Researcher: What surface does the binder cover on this DUF1795 domain-containing protein from Cyanophyceae?

Target: MKYRLSQWLLVGALMLTACNGANPPTPEAFASETGQFSIAAPAPFEETQQSVETPVGPVDIYTFTAETDDTAYVVAYSDYPSEIIEQTDPQVLLDSSRDGAVTNLGGTLVSEEVIDLEGNPGRSLVINATANQDQTATINSRIYLVDNRLYQVLVVTPEGESTPEVSQTFLDSFALD

Starting binder: SMESVRKTREWLERLVKQSEGQPLVQKKLKELLAEIKKREKEGDDDEEKVDEIIIRAISLLTF

The two are predicted to dock like this:
């Protein structure tokens, strides 16, 4: 119950407050053998897993969430059935992931940039969440498609905070293993 | 195939019911459901279009 609801609640219940003057903890390295990634995060990750049945087979979703007082740091990956990925333009899948994120966050897309990671196609996104709870947030996100695996790496901060270094440090530390 | 279209419609109907707590997500799922219903009514089983609908729905669930 808690793990399934927390993935959905991240979208619908972003309750972040501004916390001026707080220093973030020192990032520590994390690696996922199954996820084939490493990243440096300022708090311990809590891992969840769920499987969603689809007409073309199950999609397994793995989520790693670290929280500090006012910031959430997330890595998620999903394995798409190979048949659908092989027949789909990677840019269509990235467009769909972007649109899904904007919808789930209840937000607006502020900016989008085409990027890559080791030749794998991706997008860098900035989303302002228009908050279901009168709370507003900025989401800095990078998505990458690596074979049949979609990675989503993001930082959720309260709107108006000037901590782009924290966001960039987390995002830039993501690496494929 | 028209079986794939029917299975996708039934799946989207379930997702719409399951998303009552997320009205923005549910709205987008209802739009996809309307699109697959139109294709089903017209006998349109274009696999690429059905796959795009499935991908768009998965993307609404995976964040």
């Amino acid at each position: 119950m808690k793990y399934r609801l927390s993935q959905w609640l991240l979208v619908g219940a972003l309750m972040l407050t501004a916390c001026n003057g707080a220093n973030p903890p020192t990032p520590e390295a994390f690696a996922s053998e199954t996820g084939q990634f490493s990243i440096a995060a300022p708090a311990p990750f809590e891992e969840t897993q769920q499987s969603v049945e689809t007409p073309v087979g199950p999609v397994d979703i793995y989520t790693f969430t670290a929280e500090t007082d006012d910031t959430a740091y997330v890595v998620a990956y999903s394995d798409y059935p190979s048949e659908i990925i092989e027949q789909t333009d990677p840019q269509v899948l990235l467009d769909s992931s972007r649109d899904g994120a904007v919808t789930n966050l209840g937000g607006t897309l502020v900016s989008e940039e085409v990027i890559d990671l080791e030749g794998n196609p991706g997008r860098s996104l900035v989303i302002n969440a228009t908050a279901n709870q009168d709370q507003t947030a900025t989401i800095n996100s990078r998505i990458y498609l690596v074979d049949n695996r979609l990675y989503q790496v993001l930082v959720v901060t309260p709107e108006g905070e000037s901590t782009p270094e924290v966001s960039q440090t987390f995002l830039d530390s993501f690496a494929l293993d | 195939s028209m079986e794939s279209v029917r299975k996708t419609r039934e799946w989207l109907e379930r997702l719409v019911k399951q998303s009552e707590g997320q009205p923005l997500v549910q709205k987008k799922l209802k739009e996809l459901l309307a699109e697959i219903k139109k294709r089903e009514k017209e006998g349109d089983d274009d696999e690429e279009k059905v796959d795009e609908i499935i991908i768009r729905a998965i993307s609404l669930l995976t964040f």

Modeller: It covers a largely nonpolar patch spanning the target's Thr54–Val56 loop, neighbouring strands and helical residues from Ile84 to Leu105, mainly using its third helix. Nothing here has been made or assayed; structures and outcomes are all computed.

Researcher: Does the binder's Gln22 to Ser mutant gain or lose affinity?

Modeller: Neither, by prediction. This loop glutamine only grazes target Trp8 and Asn104, and serine makes no stable contact, so there seems little to lose. The starting design stays.

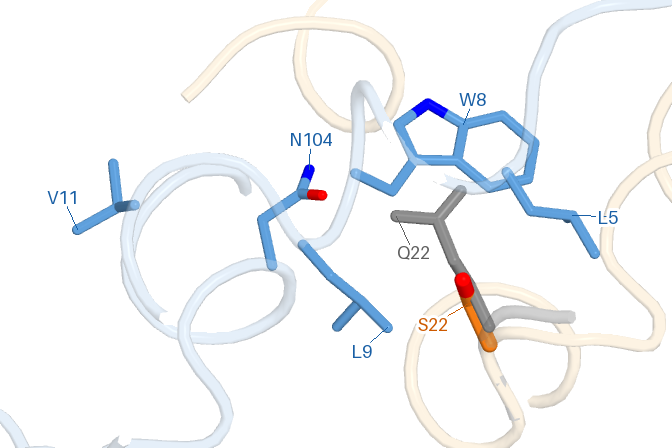
Gln22 to Ser near target Trp8 and Asn104, with the old side chain gray, the new orange and target residues blue. Each close-up shows one of several predicted models, with close polar atoms joined by dashes; a bond that most other predictions lack is treated as absent in the text.

Researcher: Would Gln22 to Phe with Leu24 to Gln bind weaker or stronger?

Modeller: Stronger, the predictions say, making this the best design so far. Phe22 rests against target Trp8 and Leu9, and binder Ser19, Val25 and Leu29 also gain contact with Trp8. Position 24, in helix 2, skims target Thr103 and Gly106 either way. Nonpolar burial may help, but neither substitution is isolated. Both carry forward.

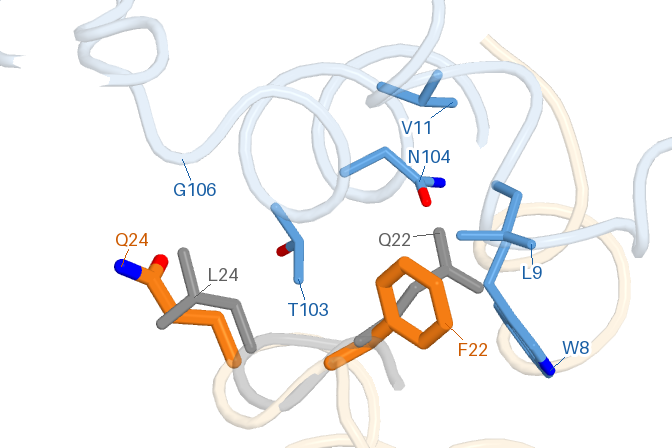
Gln22 to Phe and Leu24 to Gln, with target Trp8, Leu9, Thr103 and Gly106.

Researcher: What happens to affinity with Gln24 to Leu and Phe63 to Lys?

Modeller: Predicted affinity falls below that of the best design so far. Position 24 stays peripheral. The terminal Phe63 nestles among target Leu10, Val11, Val74, Ala76 and Leu154, whereas lysine only brushes Gln152. A charged side chain probably suits that greasy site poorly, though the substitutions come together.

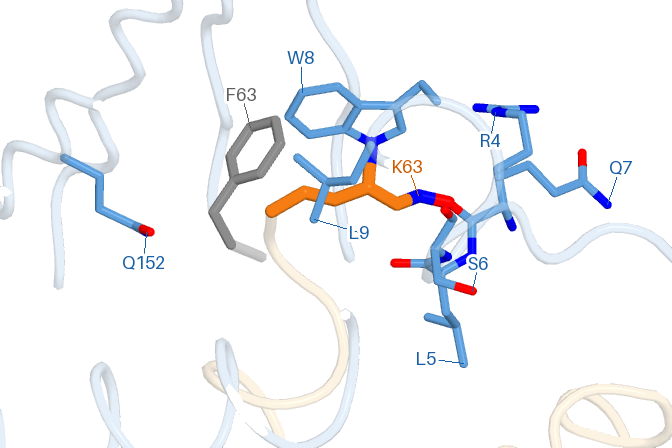
Phe63 to Lys, with target Gln7, Trp8 and Gln152.

Researcher: Does Ser59 to Gly with Leu60 to Tyr sacrifice binding strength?

Modeller: No, modelled strength is preserved. In helix 3, glycine loosens the contact with target Ser96, while tyrosine adds Asp99 and Gly100, retaining Thr103 and the backbone hydrogen bond to Asn104. These effects may cancel, and neither substitution is kept.

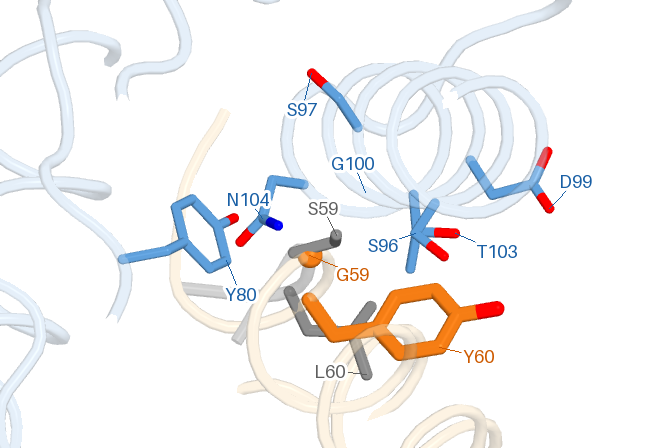
Ser59 to Gly and Leu60 to Tyr, with target Ser96, Asp99, Thr103 and Asn104.

Researcher: How does Gln18 to Glu affect complex formation?

Modeller: It is predicted to be essentially unaffected. This helix 1 position trades a backbone hydrogen bond with target Trp8 for contact with Tyr3. Binder Phe22 gains target Leu5 while other Trp8 contacts lapse, suggesting an even exchange.

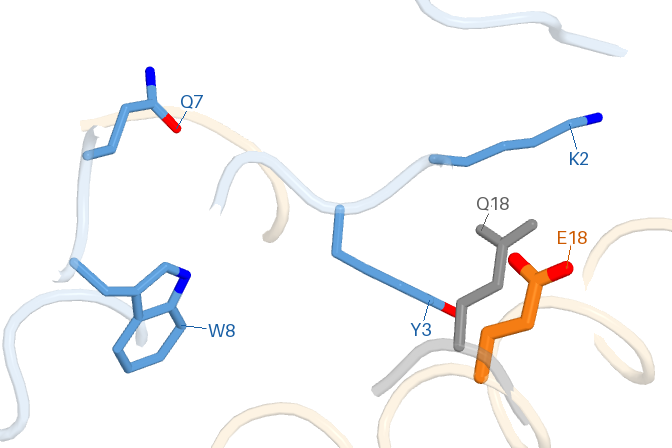
Gln18 to Glu, with target Tyr3 and Trp8.

Researcher: Does the mutant combining Trp11 to Leu and Gln18 to Asn gain or lose affinity?

Modeller: Neither; computed affinity is conserved. Leu11, in helix 1, keeps target Thr54 but loses Pro55 and the hydrogen bond to Glu53's backbone. Asn18 loses the bond to target Trp8. Binder Lys7 picks up target Pro55, perhaps compensating.

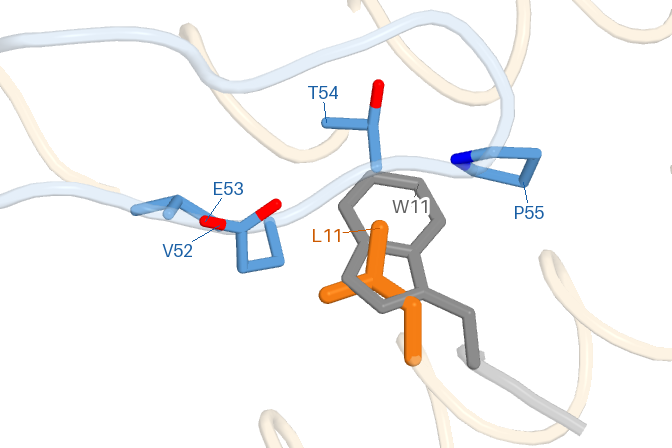
Trp11 to Leu, with target Glu53, Thr54 and Pro55.

Researcher: Would Phe22 to Ile bind weaker or stronger than the best design so far?

Modeller: Roughly equally, in the model. Isoleucine keeps target Trp8 but not Leu9. Meanwhile, binder Gln24 and Lys28 settle against target Thr103, and Gln24 hydrogen-bonds to Asn104's backbone.

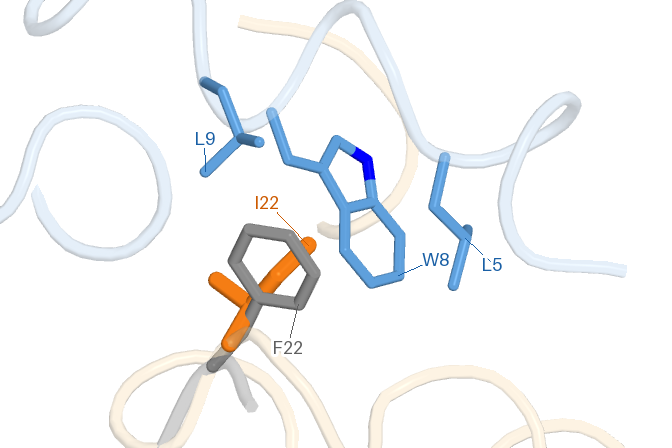
Phe22 to Ile, with target Trp8 and Leu9.

Researcher: What happens with Phe22 to Val?

Modeller: Predicted affinity holds steady. Valine also retains target Trp8, with the same gains nearby. An aromatic ring appears unnecessary here, although Phe22 stays.

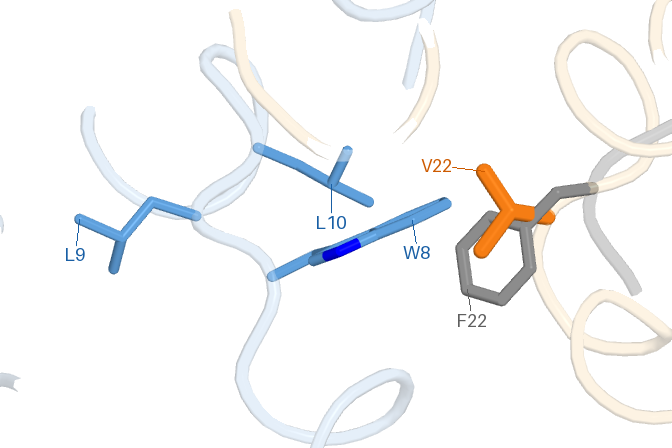
Phe22 to Val, with target Trp8 and Leu9.

Researcher: Does Glu47 to Asp sacrifice strength?

Modeller: No, it is expected to be preserved. This helix 3 glutamate lies near the like-charged target Glu83. The shorter aspartate has no lasting contact, suggesting that any repulsion is minor.

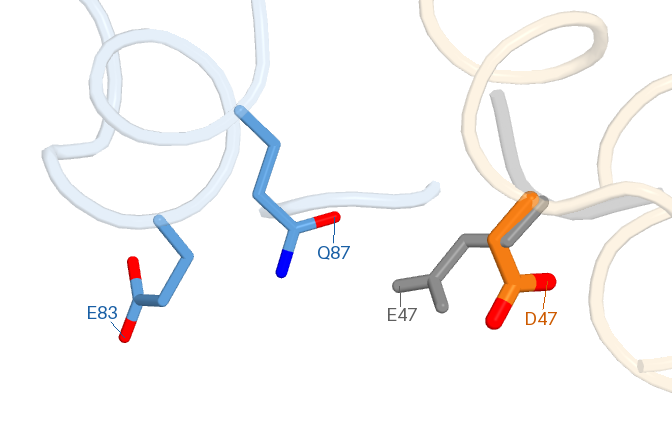
Glu47 to Asp, with target Glu83 and Gln87.

Researcher: What do Leu60 to Val and Phe63 to Ile do to complex formation?

Modeller: They are predicted to leave it much the same. Val60 preserves the contacts with target Thr103 and Asn104. Ile63 keeps only Val11 of the ring's target partners but adds a backbone hydrogen bond to Gln152. A smaller nonpolar residue seems tolerable, at least in this pairing.

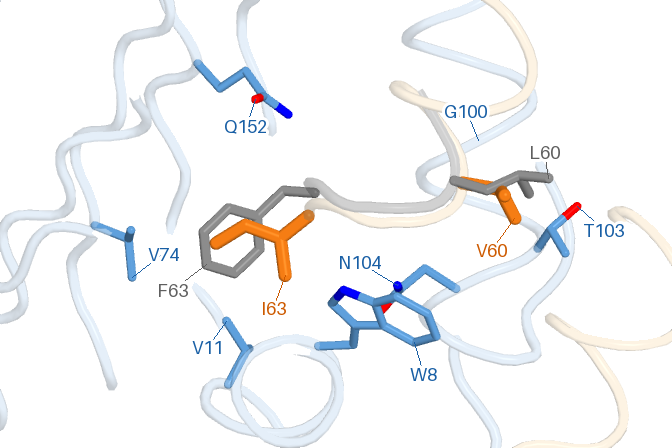
Leu60 to Val and Phe63 to Ile, with target Val11, Thr103, Asn104 and Gln152.

Researcher: Does the mutant with Ile54 to Tyr and Ile55 to Met gain or lose affinity?

Modeller: It loses predicted affinity. In helix 3, Tyr54 keeps target Pro55, Val56 and Ile84 and adds a hydrogen bond to Thr54. Met55 exchanges target Thr88 for Tyr80. However, binder Ile58 loses target Thr54. The longer side chains may disturb a close fit, though either could be responsible.

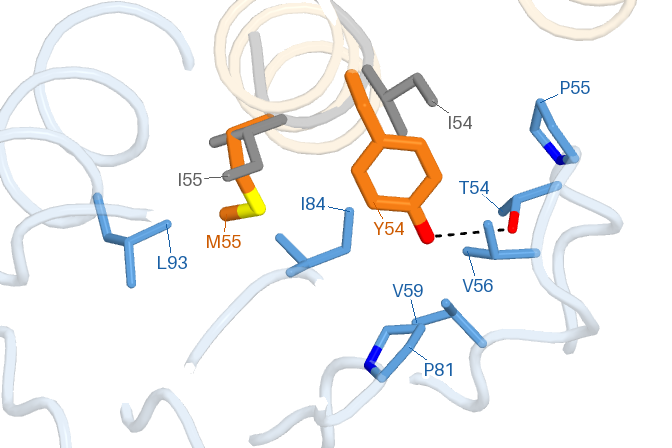
Ile54 to Tyr and Ile55 to Met, with target Thr54, Pro55, Ile84 and Leu93.

Researcher: Would Val25 to Glu with Thr62 to Tyr bind weaker or stronger?

Modeller: Weaker, according to the predictions. Glu25, in helix 2, keeps target Asn104 but loses Trp8. Tyr62, ending helix 3, keeps target Ile61 and adds Gln152 and a hydrogen bond to Ser78, but loses the backbone bond to Asn104. Charge at 25 or bulk at 62 could be the cost.

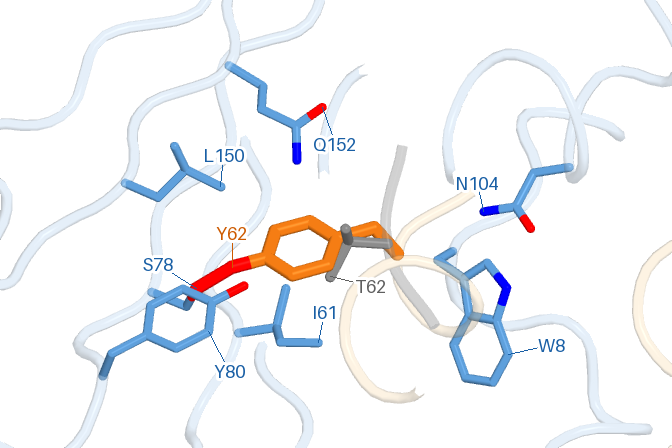
Thr62 to Tyr, with target Ile61, Ser78 and Gln152.

Researcher: What happens with Leu61 to Asn and Thr62 to Ala?

Modeller: Modelled affinity falls. Binder Leu61 lies against target Gln7, Trp8 and Val52, whereas asparagine only skims Gln50 and Val52. Alanine no longer reaches target Ile61. Lost nonpolar packing at either position is a plausible cause.

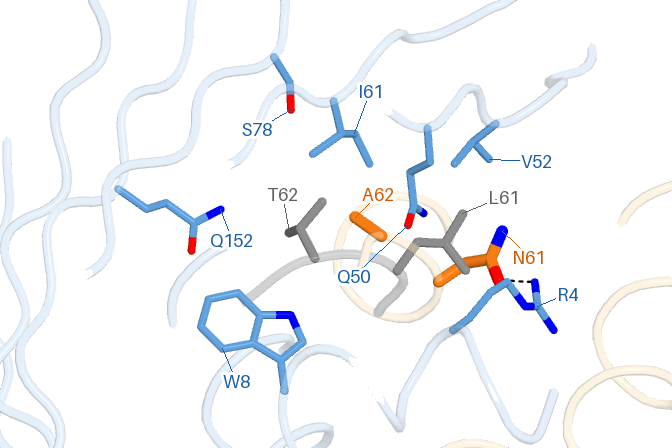
Leu61 to Asn and Thr62 to Ala, with target Trp8, Val52 and Ile61.

Researcher: Does Val25 to Ser sacrifice strength?

Modeller: No, predicted strength is preserved. Serine still meets target Trp8 and replaces packing on Asn104 with a hydrogen bond, apparently a fair trade.

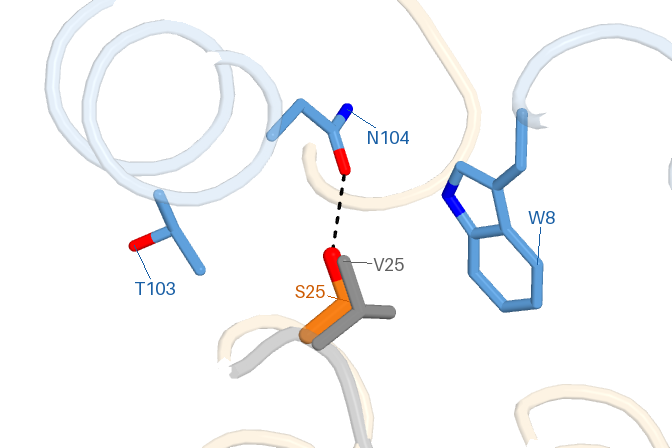
Val25 to Ser, with target Trp8 and Asn104.

Researcher: How does Thr62 to Val affect complex formation?

Modeller: It is predicted to be favoured, so this mutant becomes the best design so far. Valine still sits against target Ile61, though the backbone bond to Asn104 goes. Binder Phe22, Lys28 and Phe63 gain target Leu5, Thr103 and Ala101, respectively, while some Trp8 contacts disappear. Replacing a hydroxyl with a methyl probably suits the nonpolar neighbour while preserving threonine's shape.

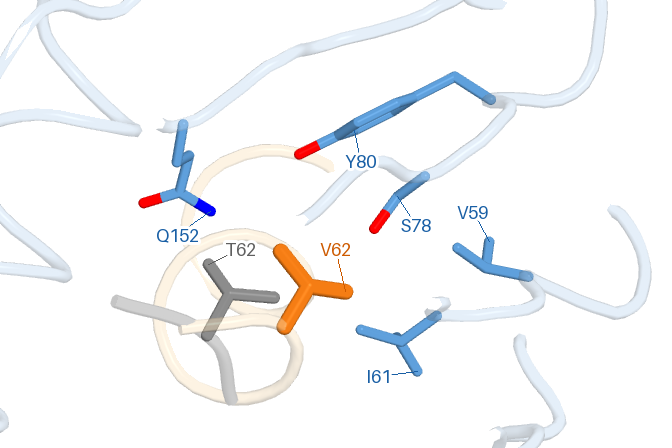
Thr62 to Val, with target Val59, Ile61 and Tyr80.

Researcher: Does Trp11 to Ser gain or lose affinity against that design?

Modeller: Neither, by prediction, so it is not kept. Serine retains target Pro55 but loses Thr54 and the bond to Glu53. Binder Leu15 and Ala57 gain contacts with that loop, possibly filling in.

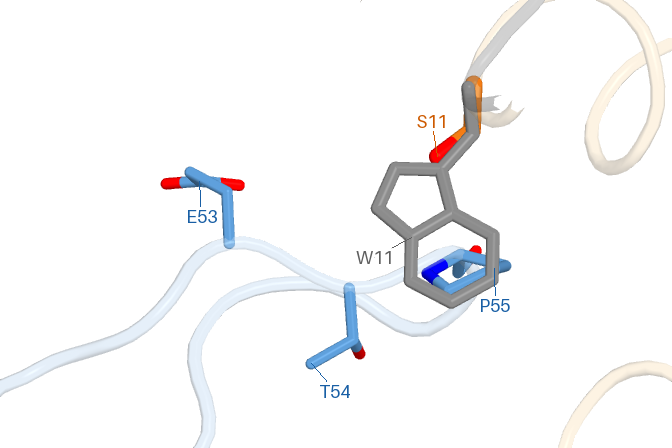
Trp11 to Ser, with target Glu53, Thr54 and Pro55.

Researcher: Which design is best overall?

Modeller: The one carrying Gln22 to Phe, Leu24 to Gln and Thr62 to Val. It is predicted to bind better than the start, with a confidently modelled interface.

Final binder: SMESVRKTREWLERLVKQSEGFPQVQKKLKELLAEIKKREKEGDDDEEKVDEIIIRAISLLVF

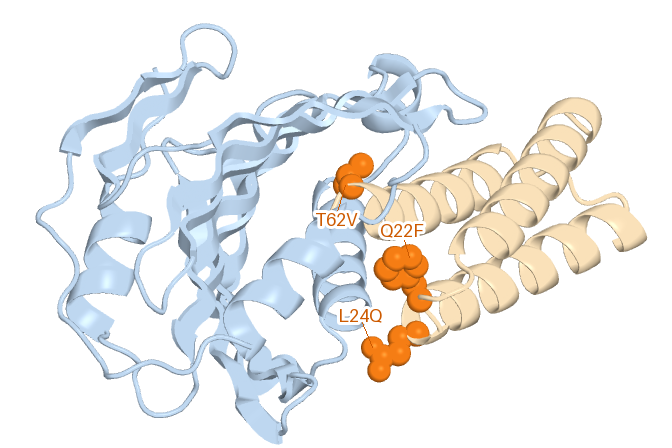
The final complex, with the target pale blue, the binder pale orange and side chains differing from the start as orange spheres.

Researcher: What does this target want from a binder?

Modeller: The predictions favour a nonpolar face on helix 3. That means isoleucines at binder positions 54, 55 and 58 against target Pro55, Val56, Tyr80, Ile84 and Leu93, leucine at 61, valine at 62 against target Ile61, and a hydrophobic residue at 63. They also favour Phe, Ile or Val at binder position 22 beside target Trp8, with Gln24 alongside. Binder positions 11, 18, 47, 59 and 60 tolerate the substitutions tried, and 25 accepts serine.

The evidence on what to avoid comes from paired substitutions, so it is less certain: charge at 25 or 63, longer side chains at 54 and 55, asparagine at 61, and tyrosine or alanine at 62. Here, a close nonpolar fit appears to matter more than extra hydrogen bonds.